Target, a SpoIIAA-like protein from Sunxiuqinia: MGIIHARFYGETPLSVFEEYFQYLANNVTTDTIRILQDHGKALPTIKPSEIDKLAHYCNLYLAGFSKVKIAYVSDTPKGIALAMLFKDQIDSTKFSIKIFSERDTALEWLSPHTKPHLIGLI

Starting nanobody, numbered sequentially along its chain: QVQLVESGGALVQPGGSLRLSCAASGFTFSLSTMKWYRQAPGKEREWVAGIEPGTGSTSYEDSVKGRFTISRDDARNTVYLQMNSLKPEDTAVYYCAAIEVRWGDDILIYFYWGQGTQVTVSS

Computed backbone of the complex, before any changes:
Amino acid sequence: MGIIHARFYGETPLSVFEEYFQYLANNVTTDTIRILQDHGKALPTIKPSEIDKLAHYCNLYLAGFSKVKIAYVSDTPKGIALAMLFKDQIDSTKFSIKIFSERDTALEWLSPHTKPHLIGLI
Amino acid sequence: QVQLVESGGALVQPGGSLRLSCAASGFTFSLSTMKWYRQAPGKEREWVAGIEPGTGSTSYEDSVKGRFTISRDDARNTVYLQMNSLKPEDTAVYYCAAIEVRWGDDILIYFYWGQGTQVTVSS
């Protein structure tokens, strides 16, 4: 049971994300996936007018998964704004998307484990 | 530092040939799927060709099949695009791209892009 760590460098036009969604669909065989999607300081060249097409690709290519959990990481205002627009277009019954500015908090959210301190380890 | 540096773009006449090169550094080339994209003026960037790591399996966009050949040299961390029978519609900036995947308990996927090289096919 692993996390998919996707990281983007350089320009990120719509074609990058189409490639990315196709790659996940073709190579991930589990019914559910957990993704750390780290955009960092990548230069988003995808336009706001393309977000509905991006959401369409996401819904189309990831249709075979029953649950998709995405921690979207960006440290730029433009990246965060695009992520919020994308999240608004996505099926919230299948996709659980949360936006983070820091990688470590995103990983914490993706982790399935509760903190063991509270359980009768005493 | 990750780098993808394309070269070999030029002005050529219709029917001519060019070979593009993309030198890679700063990531594991032998684990990476290498791809070529192109972007004509006023158009969206479109996929042209891809080559898998390991097997070396190739794929092509329909309009370039039989004219273009992608190849890789893992010893030199370089991917090539041989372009034959060039047409004016092949005029574009050509971009090298890489997808590096590391399989383990977690799956690590990295996407890299080059800066592009200009190809102009003009009579």
């Amino acid at each position: 049971m692993g996390i998919i760590h996707a990281r983007f460098y350089g320009e990120t036009p719509l074609s990058v994300f189409e490639e990315y969604f196709q790659y996940l669909a073709n190579n991930v065989t589990t019914d559910t996936i957990r993704i750390l999607q780290d955009h960092g300081k990548a230069l988003p060249t995808i336009k706001p007018s393309e977000i509905d097409k991006l959401a369409h690709y996401c819904n189309l290519y990831l249709a075979g998964f029953s649950k998709v959990k995405i921690a979207y990481v960006s440290d730029t205002p433009k990246g965060i704004a695009l992520a919020m627009l994308f999240k608004d277009q996505i099926d919230s019954t299948k996709f659980s998307i949360k936006i983070f500015s820091e990688r470590d908090t995103a990983l914490e959210w993706l982790s399935p484990h509760t903190k063991p301190h509270l359980i009768g380890l005493i | 530092q990750v780098q993808l540096v394309e070269s070999g773009g030029a002005l050529v006449q219709p029917g001519g040939s060019l070979r593009l090169s993309c030198a890679a550094s700063g990531f594991t080339f032998s684990l990476s799927t290498m791809k070529w994209y192109r972007q004509a003026p006023g158009k969206e960037r479109e996929w042209v060709a891809g080559i898998e790591p390991g097997t070396g399996s190739t794929s092509y966009e329909d309009s370039v099949k039989g004219r273009f050949t992608i190849s890789r040299d893992d010893a030199r961390n370089t991917v090539y695009l041989q372009m034959n029978s060039l047409k004016p519609e092949d005029t574009a900036v050509y971009y090298c791209a890489a997808i590096e995947v590391r399989w383990g308990d977690d799956i690590l996927i990295y996407f890299y892009w080059g800066q592009g090289t200009q190809v102009t096919v003009s009579s």

Every structure and every effect on binding described here is computed, not measured.

## Step 1: I107P

Q: What does I107P, in the nanobody's CDR3 loop, do to the starting design?

A: It is predicted to weaken binding, so the starting design remains the parent. I107 rests against target I4 and forms backbone hydrogen bonds with target I3 and H5, whereas the mutant cannot be placed reliably. Proline has no backbone NH, which may disturb that pairing in this parent.

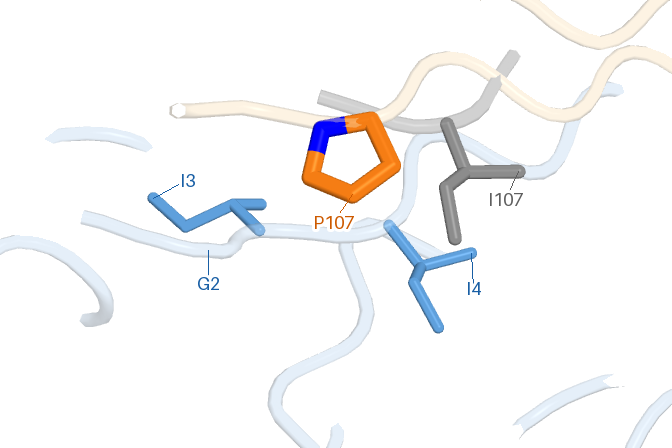
I107P near target G2, I3 and I4, with the old side chain gray, the new one orange and target residues blue. In every panel, a dashed line is a polar contact in that particular model; the discussion ignores those that don't recur across predictions.

## Step 2: D105Y

Q: How does the nearby CDR3 mutation D105Y fare?

A: The mutant is predicted to bind more tightly and becomes the parent. D105 only grazes target G2, while Y105 lies against M1 and G2 and makes a backbone hydrogen bond with G2. Binder I107 also gains contact with target M1, though binder I109 loses target A6. The aromatic ring probably gives the target's N-terminus a broader surface to settle on.

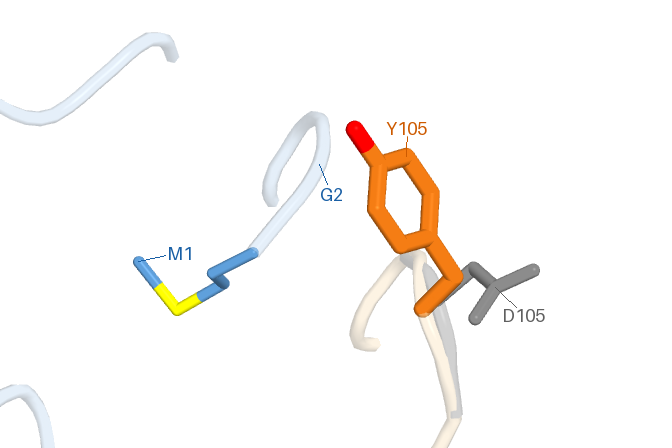
D105Y beside target M1 and G2.

## Step 3: V101Y and I107Y

Q: What follows when V101Y and I107Y add two tyrosines to CDR3?

A: Together they are predicted to impair binding severely. In the parent, V101 touches target helix residue Y23, and I107 touches target M1. The mutant has no dependable pose. The rings may be too bulky, but neither can be blamed individually.

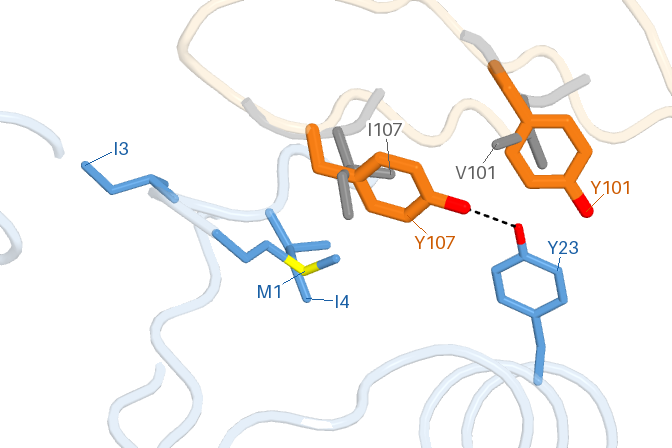
V101Y and I107Y with target M1, I3, I4 and Y23.

## Step 4: Y105N

Q: What is the effect of Y105N, which trades the ring for a small amide?

A: Weaker binding is predicted, and Y105 stays. The tyrosine covers target M1 and G2, while the asparagine mutant's placement is uncertain. Both aspartate and asparagine trail tyrosine, suggesting that a small polar side chain offers too little packing surface here.

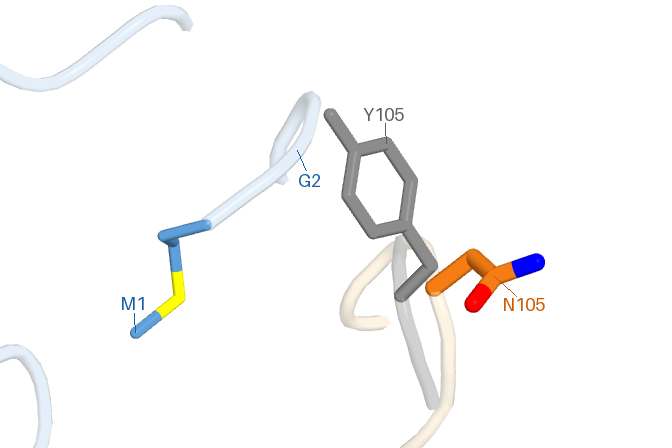
Y105N next to target M1 and G2.

## Step 5: I107E

Q: How does the parent respond to a negative charge, introduced by I107E?

A: The mutation is predicted to weaken binding greatly. I107 contacts target M1 and pairs with the backbone of I3 and H5. No reliable complex emerges with glutamate, whose charge plausibly suits these largely nonpolar surroundings poorly.

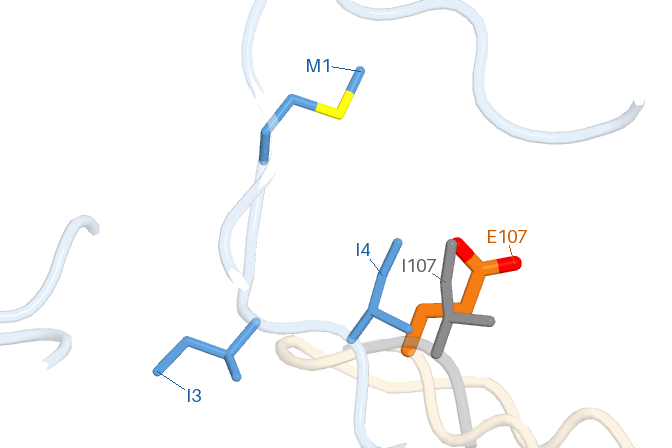
I107E among target M1, I3 and I4.

## Step 6: D106Y

Q: What happens with D106Y, a second tyrosine directly after binder Y105?

A: This variant is predicted to bind far more weakly. D106 sits against target G2, I3 and H5, hydrogen bonding to H5 and the I3 backbone. The mutant's contacts cannot be assigned with confidence, but a rigid ring may not fit where the short aspartate does.

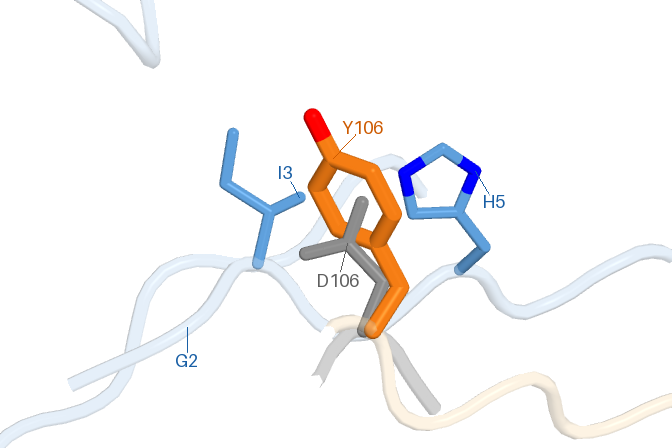
D106Y with target G2, I3 and H5.

## Step 7: I99V

Q: What does I99V, which trims one carbon early in CDR3, change?

A: It is predicted to impair binding. I99 reaches E19 and Y23 on the target helix, whereas V99 loses Y23 and hardly meets E19. Valine appears too short to span the gap.

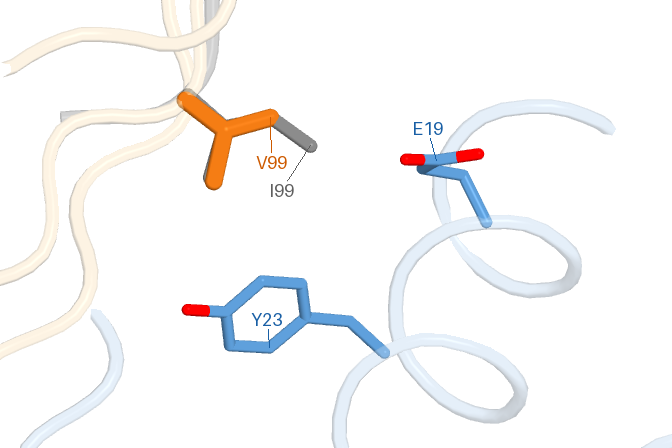
I99V facing target E19 and Y23.

## Step 8: D106M

Q: How does D106M, with its flexible, uncharged side chain, compare with the parent?

A: Predicted binding is essentially unchanged, and the parent is kept. M106 touches target H5 but lacks the aspartate's hydrogen bonds and its contacts with G2 and I3. Those bonds therefore seem dispensable, although the binder also adopts a different pose, which complicates the comparison.

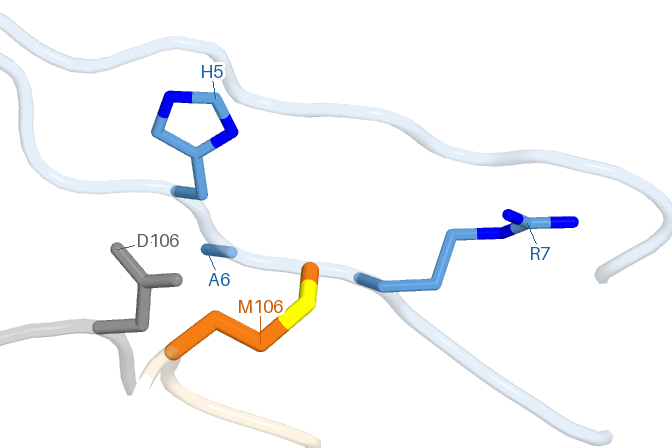
D106M near target H5, A6 and R7, with the parent laid onto the new pose.

## Step 9: D106N and I107R

Q: What comes of making CDR3 more positive with D106N and I107R?

A: The pair is predicted to weaken binding sharply. Both parent residues hold the target's N-terminal segment, around I3 and H5, and the mutant finds no convincing arrangement. Arginine may be unwelcome beside target M1, but its effect cannot be separated from that of D106N.

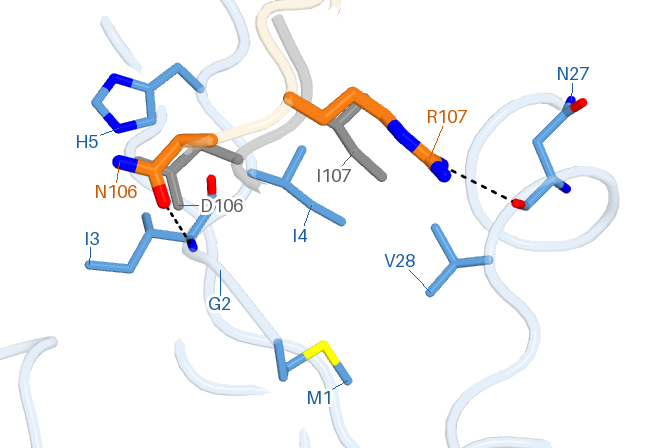
D106N and I107R with target M1, G2, I3, I4, H5, N27 and V28.

## Step 10: D106N and Y112H

Q: What if D106N is instead paired with Y112H, at the end of CDR3?

A: Much weaker binding is predicted. In the parent, D106 hydrogen bonds to target I3 and H5, and Y112 leans on target strand residue Y9. Without a trustworthy model of the mutant, the cause stays open. D106N recurs in two poor variants but is never tested alone.

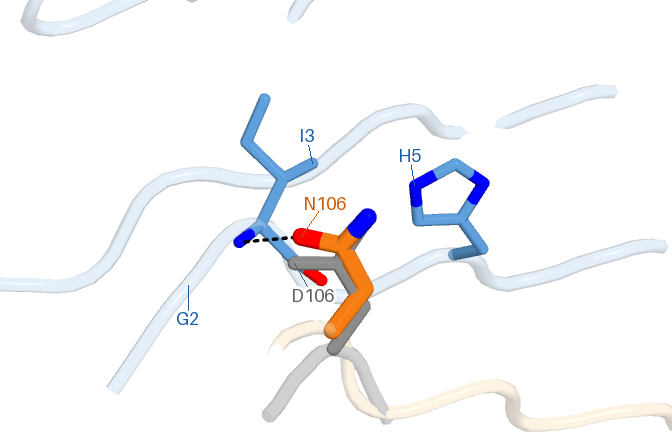
D106N beside target G2, I3 and H5.

## Step 11: I99R and I107P

Q: How do I99R and I107P perform together in CDR3?

A: They are predicted to strengthen binding, and both pass into the new parent. R99 keeps the contact with target Y23 and forms a salt bridge with E19. P107 nestles against target M1 and I4, retaining the backbone bond to H5 but not the one to I3. Binder F111 and W113 gain contacts with target V16 and E11, respectively, while binder D106 loses its hold on H5 and its packing against I3.

The salt bridge is a tempting explanation, since I107P alone is unfavorable in step 1. However, that parent lacks Y105, and I99R is never tested alone, so the gain belongs to the pair.

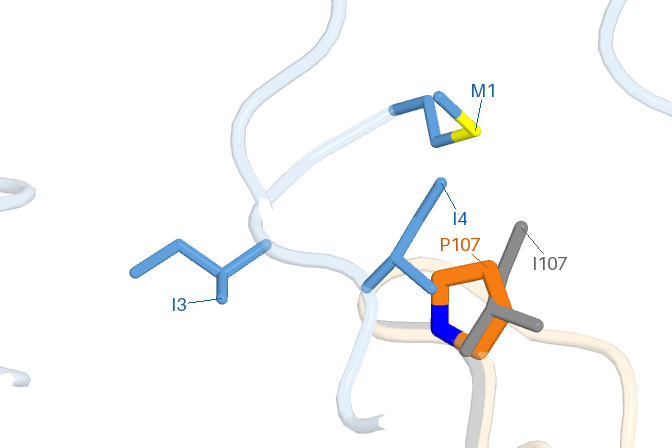
I107P against target M1, I3 and I4.

## Step 12: V101Y and Y112K

Q: What do the CDR3 mutations V101Y and Y112K do to this parent?

A: The double mutant is predicted to bind much more weakly. V101 and Y112 rest on target Y23 and Y9, respectively, and their replacements cannot be positioned with any certainty. Crowding at 101, loss of the ring at 112, or both could be responsible.

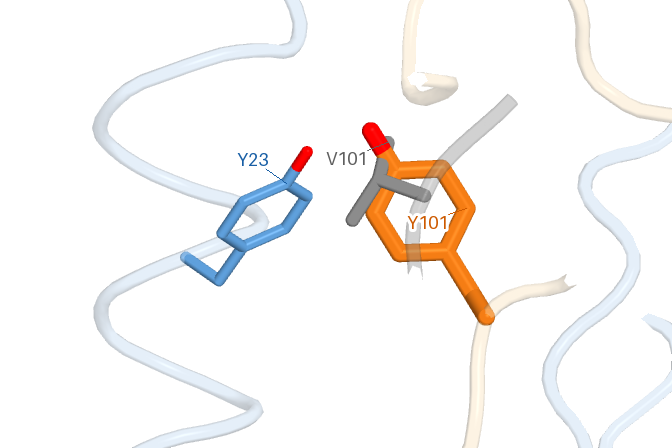
V101Y next to target Y23.

## Step 13: I109E

Q: What is the result of placing an acid in CDR3 through I109E?

A: It is predicted to impair binding drastically. I109 pairs with the target strand's backbone at H5 and R7, while its side chain meets target I4 and Y23. The mutant yields no credible pose, probably because burying a charge between strand and helix is costly.

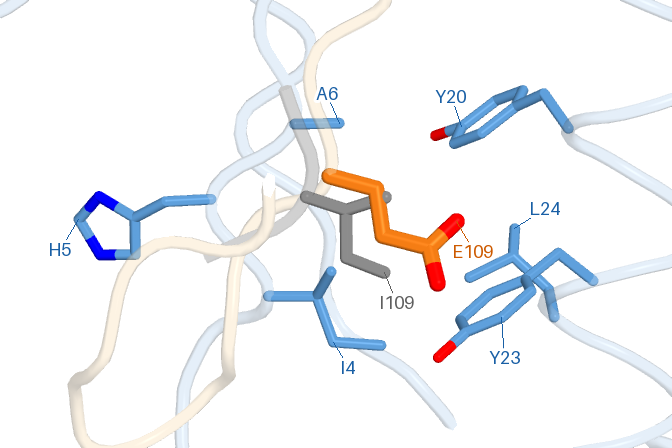
I109E laid onto the parent's pose, with target I4, H5, A6, Y20, Y23 and L24.

## Step 14: Y112L

Q: How does Y112L, an aromatic-to-aliphatic swap, turn out?

A: The swap is predicted to weaken binding, so Y112 is retained. Leucine still touches target Y9, though elsewhere binder K35 loses its packing against target E19. The contacts do not fully explain the result; a ring may simply complement Y9 better.

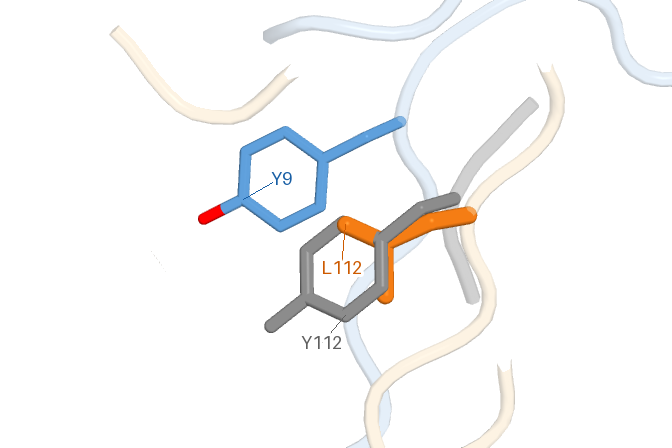
Y112L beside target Y9.

## Step 15: I109L

Q: What does I109L, which only moves a side-chain branch, do?

A: It is predicted to improve binding and is carried forward. L109 preserves the backbone bonds to target H5 and R7 and the contact with Y23, while exchanging I4 for helix residues Y20 and L24. Leucine's shape seems to fit the helix face better. Binder framework residue E44 also no longer sits near the like-charged target E50, which may contribute.

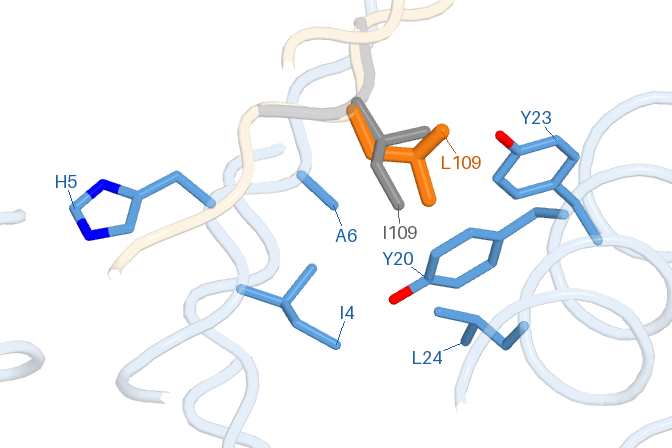
I109L among target I4, H5, A6, Y20, Y23 and L24.

## The resulting design

The best design of the series carries I99R, D105Y, I107P and I109L: QVQLVESGGALVQPGGSLRLSCAASGFTFSLSTMKWYRQAPGKEREWVAGIEPGTGSTSYEDSVKGRFTISRDDARNTVYLQMNSLKPEDTAVYYCAAREVRWGYDPLLYFYWGQGTQVTVSS

It is predicted to bind far more tightly than the starting nanobody, and its interface is modelled with moderate confidence.

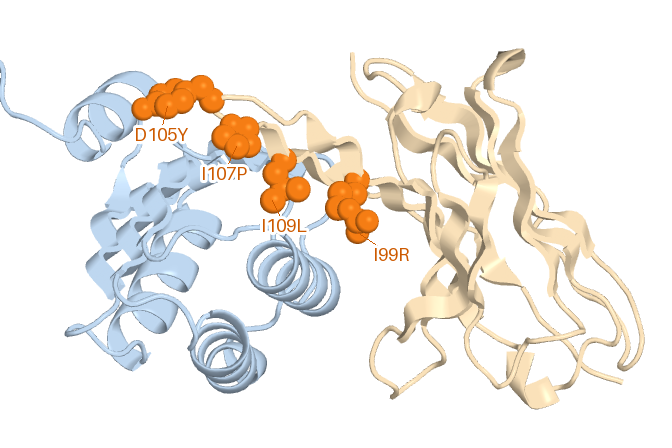
The whole final complex, with the target pale blue, the binder pale orange and side chains that differ from the start as orange spheres.

## What this target wants

The predictions favor a CDR3 that runs along the target's N-terminal strand. Binder positions 105, 107, 109 and 111 make backbone hydrogen bonds spanning target G2 to Y9, joined by framework W113. The preferred side chains are tyrosine at 105 against target M1 and G2, leucine at 109 against Y20, Y23 and L24, and tyrosine at 112 against Y9. Position 107 appears to suit a compact nonpolar residue, with proline favored only alongside R99 and Y105.

Facing the target helix, the best model has a long, positive side chain at 99 and a small hydrophobic one at 101. Binder R99, K35 and Y37 all engage target E19, while binder R45 and E44 form salt bridges with target E11 and K53, though no framework position is varied here.

The predictions disfavor glutamate at binder 107 or 109, tyrosine at 106, valine at 99, small polar residues at 105 and leucine at 112. Tyrosine at 101 or 107, arginine at 107, asparagine at 106, and histidine or lysine at 112 also warrant caution, although the evidence against them comes only from paired mutations.